Nanobody substitutions against a Methylobacterium metal dependent phosphohydrolase

The target was a metal dependent phosphohydrolase from Methylobacterium.

Target sequence: MMTSADAKAFARVQHAGQADRAGAPYIEHLERVAAAAEMRARHAQQAGLDLDPEAVAQAAWLHDVIEDTGTTADDLRRLGYATPVIEMVELLTKPPGHQTYEERIATIIDSGNLGAILIKLSDNEDNNDPVRGLPEGSERLTAQYTASMVRLHRAAAALGYSGP

Starting nanobody, numbered sequentially along the chain: EVQLVESGGGVVQPGGSLRLSCAASGFTSSINILYWYRQAAGIERELIASISSDGDTFYVDSVKGRFTISRDNSENTMYLQMNSLRAEDTGLYYCAARLPGSTRPLEGADYWGQGTLVTVSS

Structure prediction before any mutation:
Amino acid sequence: MMTSADAKAFARVQHAGQADRAGAPYIEHLERVAAAAEMRARHAQQAGLDLDPEAVAQAAWLHDVIEDTGTTADDLRRLGYATPVIEMVELLTKPPGHQTYEERIATIIDSGNLGAILIKLSDNEDNNDPVRGLPEGSERLTAQYTASMVRLHRAAAALGYSGP
Amino acid sequence: EVQLVESGGGVVQPGGSLRLSCAASGFTSSINILYWYRQAAGIERELIASISSDGDTFYVDSVKGRFTISRDNSENTMYLQMNSLRAEDTGLYYCAARLPGSTRPLEGADYWGQGTLVTVSS
Repeated sequence: MMTSADAKAFARVQHAGQADRAGAPYIEHLERVAAAAEMRARHAQQAGLDLDPEAVAQAAWLHDVIEDTGTTADDLRRLGYATPVIEMVELLTKPPGHQTYEERIATIIDSGNLGAILIKLSDNEDNNDPVRGLPEGSERLTAQYTASMVRLHRAAAALGYSGP
Repeated sequence: EVQLVESGGGVVQPGGSLRLSCAASGFTSSINILYWYRQAAGIERELIASISSDGDTFYVDSVKGRFTISRDNSENTMYLQMNSLRAEDTGLYYCAARLPGSTRPLEGADYWGQGTLVTVSS
């Protein structure tokens, strides 16, 4: 049975040499997202929602491996990840073709998948963190992430989520 | 000429050990990720372990705790120590390499070896 430690180990290998926009190892972004998403999933579980924090943690670690590293959903299945984990990762992967950021957020919300919604909320939160020292002229990205976080939180609340 | 050459395969009894080597030559740039795959008869080739240039490792559940991947930073050589071998470990074992910046799928690593046969039988 695959664990969040297994997903972390796989992500560390697959994202080797990748940096975030500040030049830090990309895995550090994934670690923060996985921690925040797991915490949110625990709030949901404690409130009686049918959400597995372990599956959410796994999907959060893996959420960019299809998009960034050439890993496929079939690869994840062959590695032994459960269907709920793979479904969240697929929802979090940008499809081919044209899609605005607003359309991407709408697609995730329309899925009704609370786990994917909470991971995306956590991802936007990390991307919008002022501690990361955004360059001058980033106000549009900040506004975009702030608006998307409101939409994602409302969608989660509509599914019964009562956490942060 | 770019080459990955596996060695160390053979016949071993259940519970036995083997050590595989993968020697990389002809590369003009660093290798980002090295992989071990295996292919049993009638089955698709599967990833079993990987190691990055930084030494981070990944194992599939079926080999975890029994197999150890390692990499010699100075020699472009990767090893797979296989302990507690089982009949289901029988197959062709391939080395594969991914270069920096590659976005190829796992099944499409940038370079592949020819494979070395491991047979586990009583």

All structures and binding outcomes here were computed, and none was measured.

In round 1, changing the binder's D to K at position 56 resulted in a large predicted loss of binding. In CDR2, D56 had rested against target R12 and formed a salt bridge with it, whereas the variant could not be placed reliably. Putting a positive charge beside arginine probably turned attraction into repulsion.

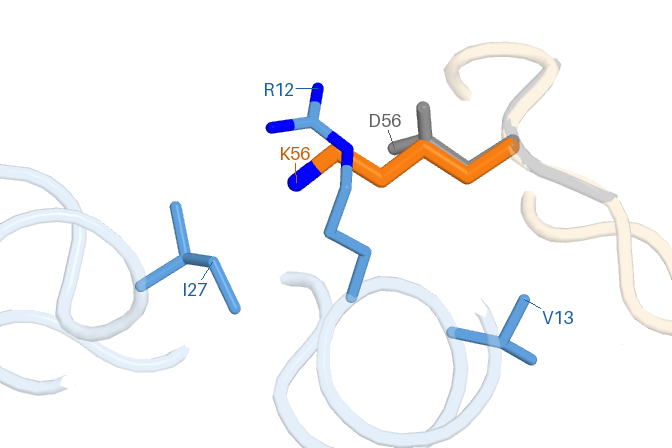
D to K at position 56, overlaid on the earlier pose, with the old side chain gray, the new one orange and target R12, V13 and I27 blue. Each close-up shows one of several predicted models, with close polar atoms joined by dashes; the text follows the consensus of the predictions, so the two can differ.

Round 2 tried F to M at position 58, and predicted binding went down sharply. This CDR2 ring had lain against target M2, A9, F10 and L79, and methionine gave no dependable complex. A flexible chain may cover that hydrophobic patch less well than a broad, rigid ring.

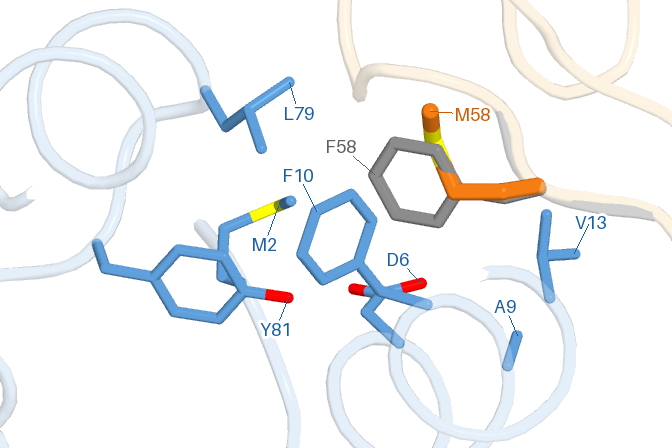
F to M at position 58, overlaid on the earlier pose near target M2, A9, F10 and L79.

The round 3 substitution, R to N at position 98, severely impaired modelled binding. R98 in CDR3 had hydrogen bonded to the backbone of target T69. The variant's placement was uncertain, but asparagine was plausibly too short to reach that backbone.

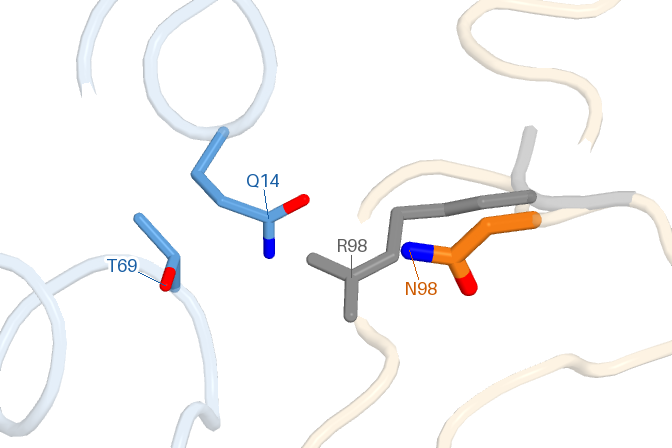
R to N at position 98, overlaid on the earlier pose near target Q14 and T69.

Following F to V at position 58 in round 4, the binder was expected to hold the target far less tightly. No convincing arrangement replaced the ring's contacts with the hydrophobic patch. Together with methionine, valine suggested that being nonpolar was not enough here and that size and shape mattered.

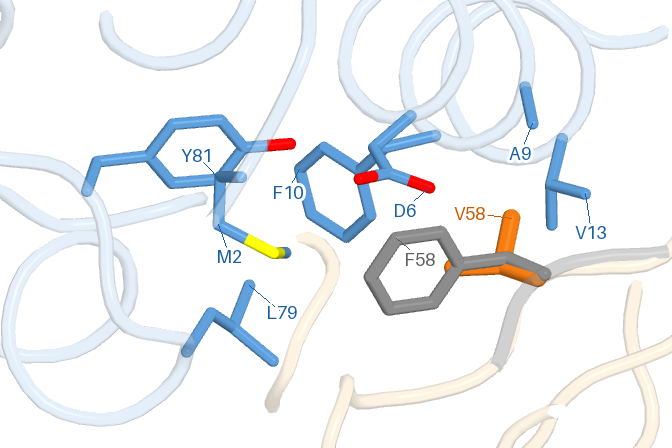
F to V at position 58, overlaid on the earlier pose near target M2, A9, F10 and L79.

What S to V at position 52 did in round 5 was greatly reduce predicted binding. The CDR2 serine had only grazed target V13 and A16, yet with valine the complex became uncertain. A bulkier side chain may have crowded the interface or disturbed the loop.

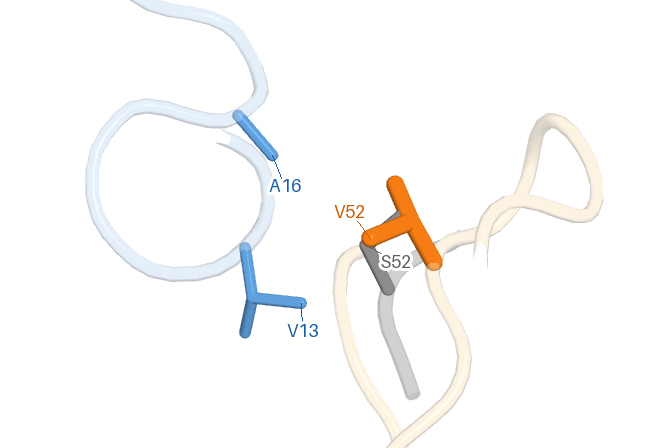
S to V at position 52, with target V13 and A16.

When the binder took on R to D at position 98 in round 6, the result was a large loss of computed binding, with no trustworthy pose. Aspartate is short and normally cannot donate a side-chain hydrogen bond, so it was unlikely to replace arginine's link to the target T69 backbone.

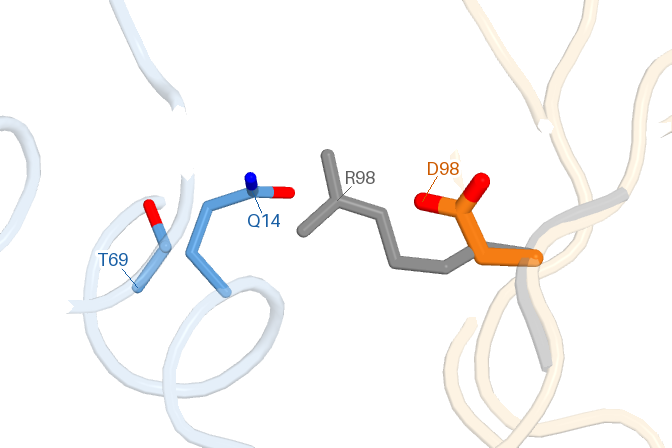
R to D at position 98, overlaid on the earlier pose near target Q14 and T69.

Round 7 combined R to K at position 98 with E to D at position 107, and predicted binding went up relative to the starting design. K98 preserved the hydrogen bond to the target T69 backbone. Also in CDR3, D107 kept the salt bridge to target R78 but lost glutamate's packing against it, and remained near the like charge of target D75. In CDR1, binder N32 gained packing and a hydrogen bond to the backbone of target A16. Neither substitution could be credited alone, and both were carried forward in the best design so far.

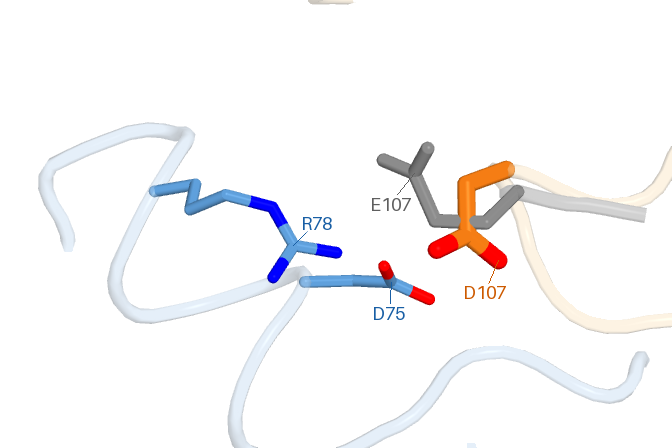
E to D at position 107, with target D75 and R78.

The round 8 pair, S to T at position 52 and P to Q at position 105, badly impaired predicted binding. Binder S52 had lightly touched target V13 and A16, while P105 in CDR3 had skimmed target G70, T72 and D75. The variant found no clear placement. Added bulk at 52 or the loss of proline's rigidity could have been responsible, but their effects were not separated.

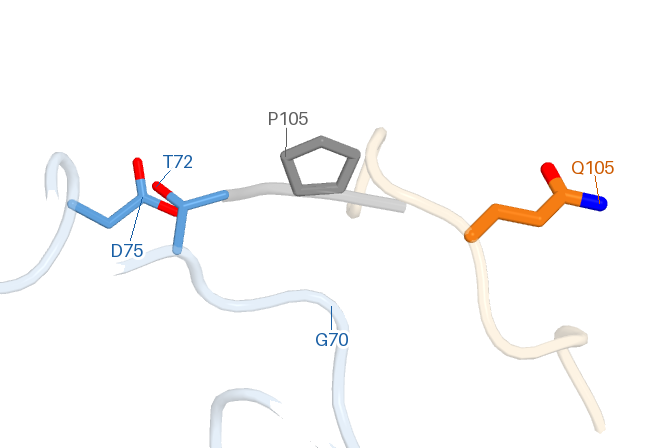
P to Q at position 105, overlaid on the earlier pose near target G70, T72 and D75.

After N to H at position 32 in round 9, the nanobody was predicted to bind less tightly. N32 had nestled against target A16 and hydrogen bonded to its backbone, whereas histidine made no consistent contact. The ring probably could not reproduce the amide's geometry.

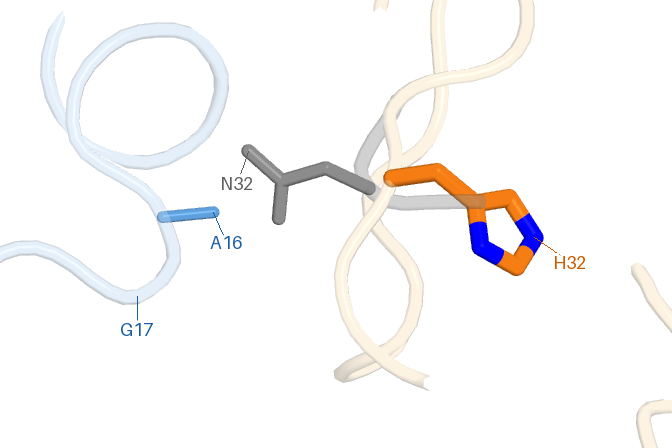
N to H at position 32, with target A16 and G17.

In round 10, the effect of S to Y at position 102 was to reduce modelled binding greatly. This CDR3 serine had only brushed target T69, and tyrosine left the binding mode unresolved. So faint a contact did not explain so large a loss.

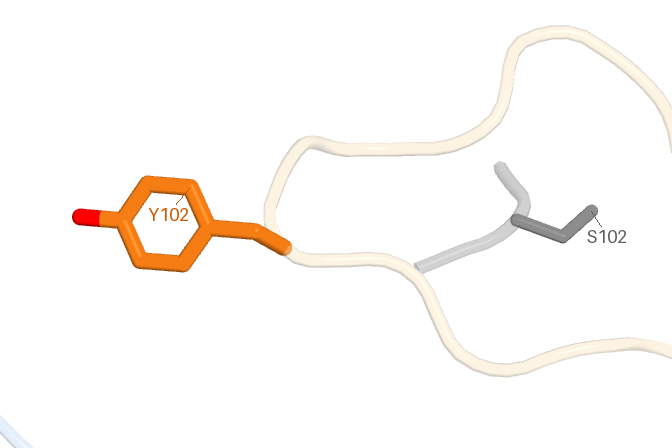
S to Y at position 102, overlaid on the earlier pose, with no target residue close enough to draw.

Changing D to L at position 107 in round 11 brought a predicted improvement in binding. Leucine lay against target R78, giving up the salt bridge but removing a negative charge near target D75. Binder E44 gained a salt bridge with R78, while binder N32 lost its packing against target A16. Relief of repulsion, with R78 finding another partner, plausibly explained the gain. L107 joined K98 in the best design so far.

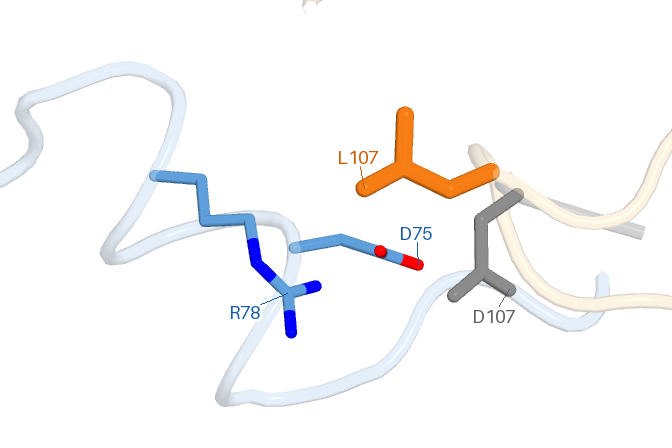
D to L at position 107, with target D75 and R78.

Round 12 tried S to Y at position 52, and computed binding fell steeply. Serine had by then been sitting snugly against target V13, and tyrosine yielded no reliable complex. As with the earlier substitutions here, this pointed to little room for anything larger than serine.

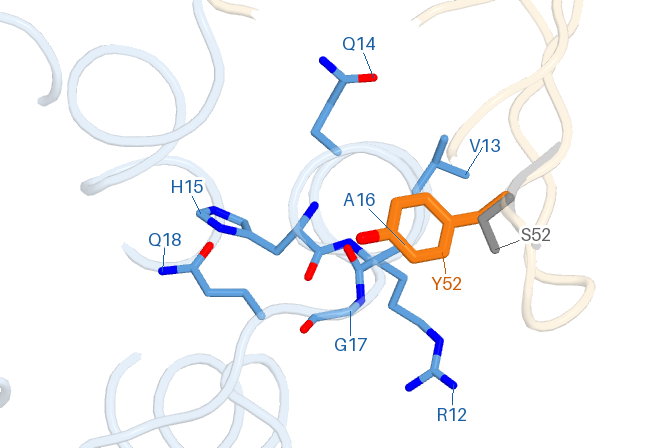
S to Y at position 52, overlaid on the earlier pose near target R12 through Q18.

The round 13 substitution, S to W at position 50, greatly weakened predicted binding. S50 in CDR2 had made only glancing contact with target V13, and the variant had no well-defined placement. The large indole probably did not fit between the two proteins.

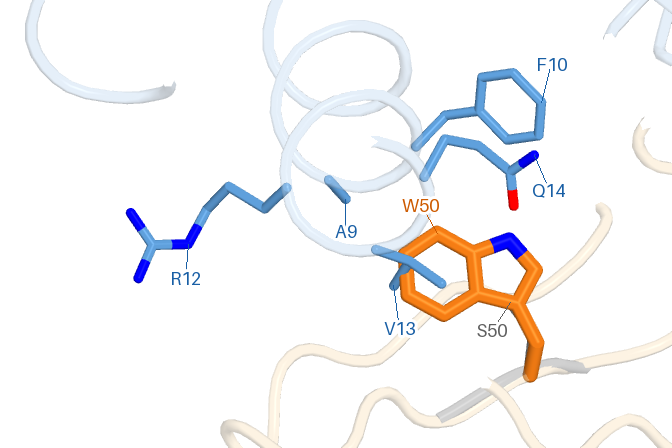
S to W at position 50, overlaid on the earlier pose near target A9, F10, R12, V13 and Q14.

Following A to N at position 109 in round 14, the nanobody was expected to bind more tightly. Neither residue at this CDR3 position touched the target consistently. Elsewhere, binder T103 came to rest against target T69, and binder R104 formed a backbone-to-backbone hydrogen bond with it. Meanwhile, binder K98 lost its bond to T69, and binder L107 lost its packing against target R78. The benefit was presumably indirect, through a rearranged loop, and N109 was carried forward.

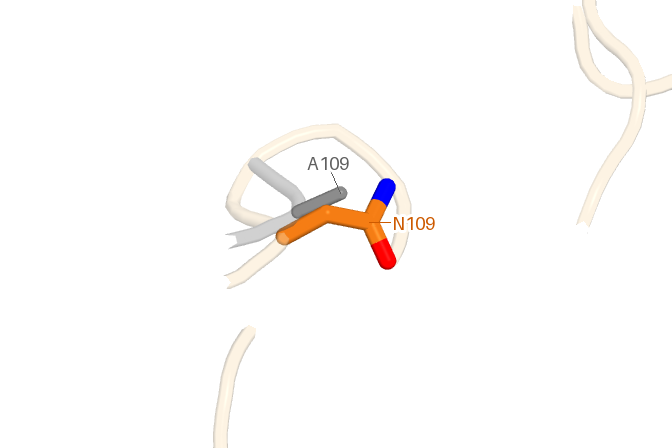
A to N at position 109, with no target residue close enough to draw.

What R to W at position 104 did in round 15 was sharply reduce predicted binding, leaving no credible pose. R104 had bonded to target T69 through its backbone, which tryptophan could also do in principle, so that contact alone did not explain the loss. The bulky ring or missing charge may have altered the shape of CDR3.

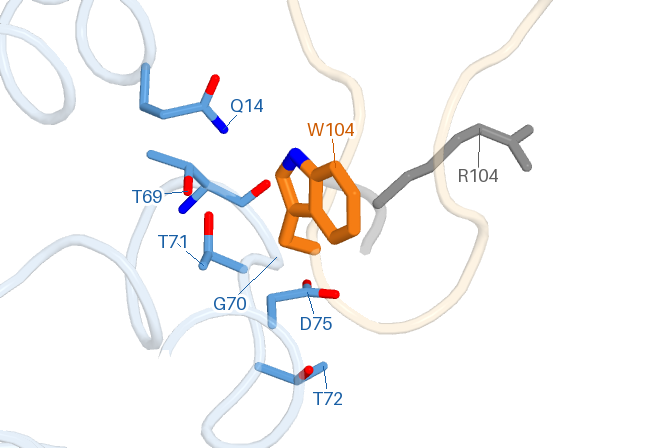
R to W at position 104, overlaid on the earlier pose near target Q14, T69, T72 and D75.

When the binder took on P to S at position 105 in round 16, the result was essentially no change in predicted binding. Proline had pressed against target T72, while serine only skimmed G70, T72 and D75. Binder F58 lost contact with target M2, and binder T103 and R104 lost their links to target T69. The contacts did not explain why this cost so little, and the substitution was not kept.

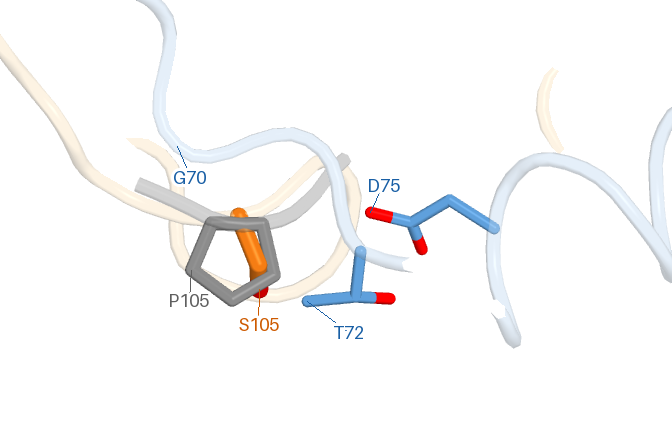
P to S at position 105, with target G70, T72 and D75.

The best design overall came from round 14 and carried R to K at position 98, E to L at position 107 and A to N at position 109. Its interface was modelled with confidence, and its predicted binding was far better than that of the starting nanobody.

Final sequence: EVQLVESGGGVVQPGGSLRLSCAASGFTSSINILYWYRQAAGIERELIASISSDGDTFYVDSVKGRFTISRDNSENTMYLQMNSLRAEDTGLYYCAAKLPGSTRPLLGNDYWGQGTLVTVSS

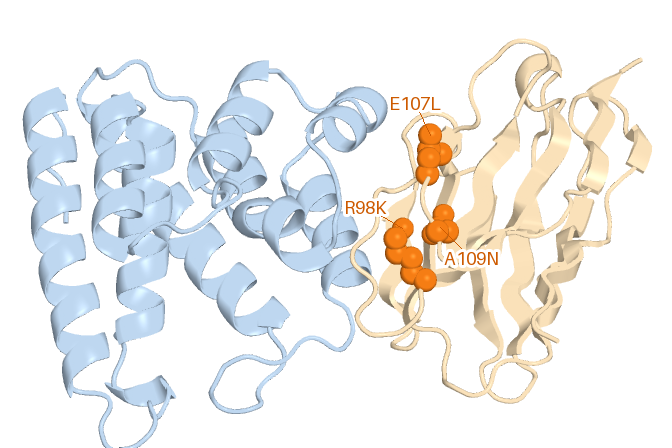
The final complex, with the target pale blue, the binder pale orange and side chains that differ from the start as orange spheres.

The predictions favored a binder with aromatic F58 against target M2, A9, F10 and L79, acidic D56 beside target R12, and the N32 amide at the target A16 backbone. Binder positions 50 and 52 did best as small serines near target V13. Other contacts in the final model went untested, including binder I33 and Y35 at target Q14, binder K64 at target D6, and binder L106 against target F10, D75 and L79.

In CDR3, the predictions favored leucine over aspartate at 107, near target D75, and asparagine at 109, away from direct contact. Position 98 appeared to suit a long, basic side chain, although the final loop held target T69 through binder T103 and R104. Position 105 tolerated serine as well as proline. The changes they disfavored most were reversing the charge at 56, removing the ring at 58, placing short asparagine or aspartate at 98, enlarging 52, and adding large aromatics at 50, 102 or 104.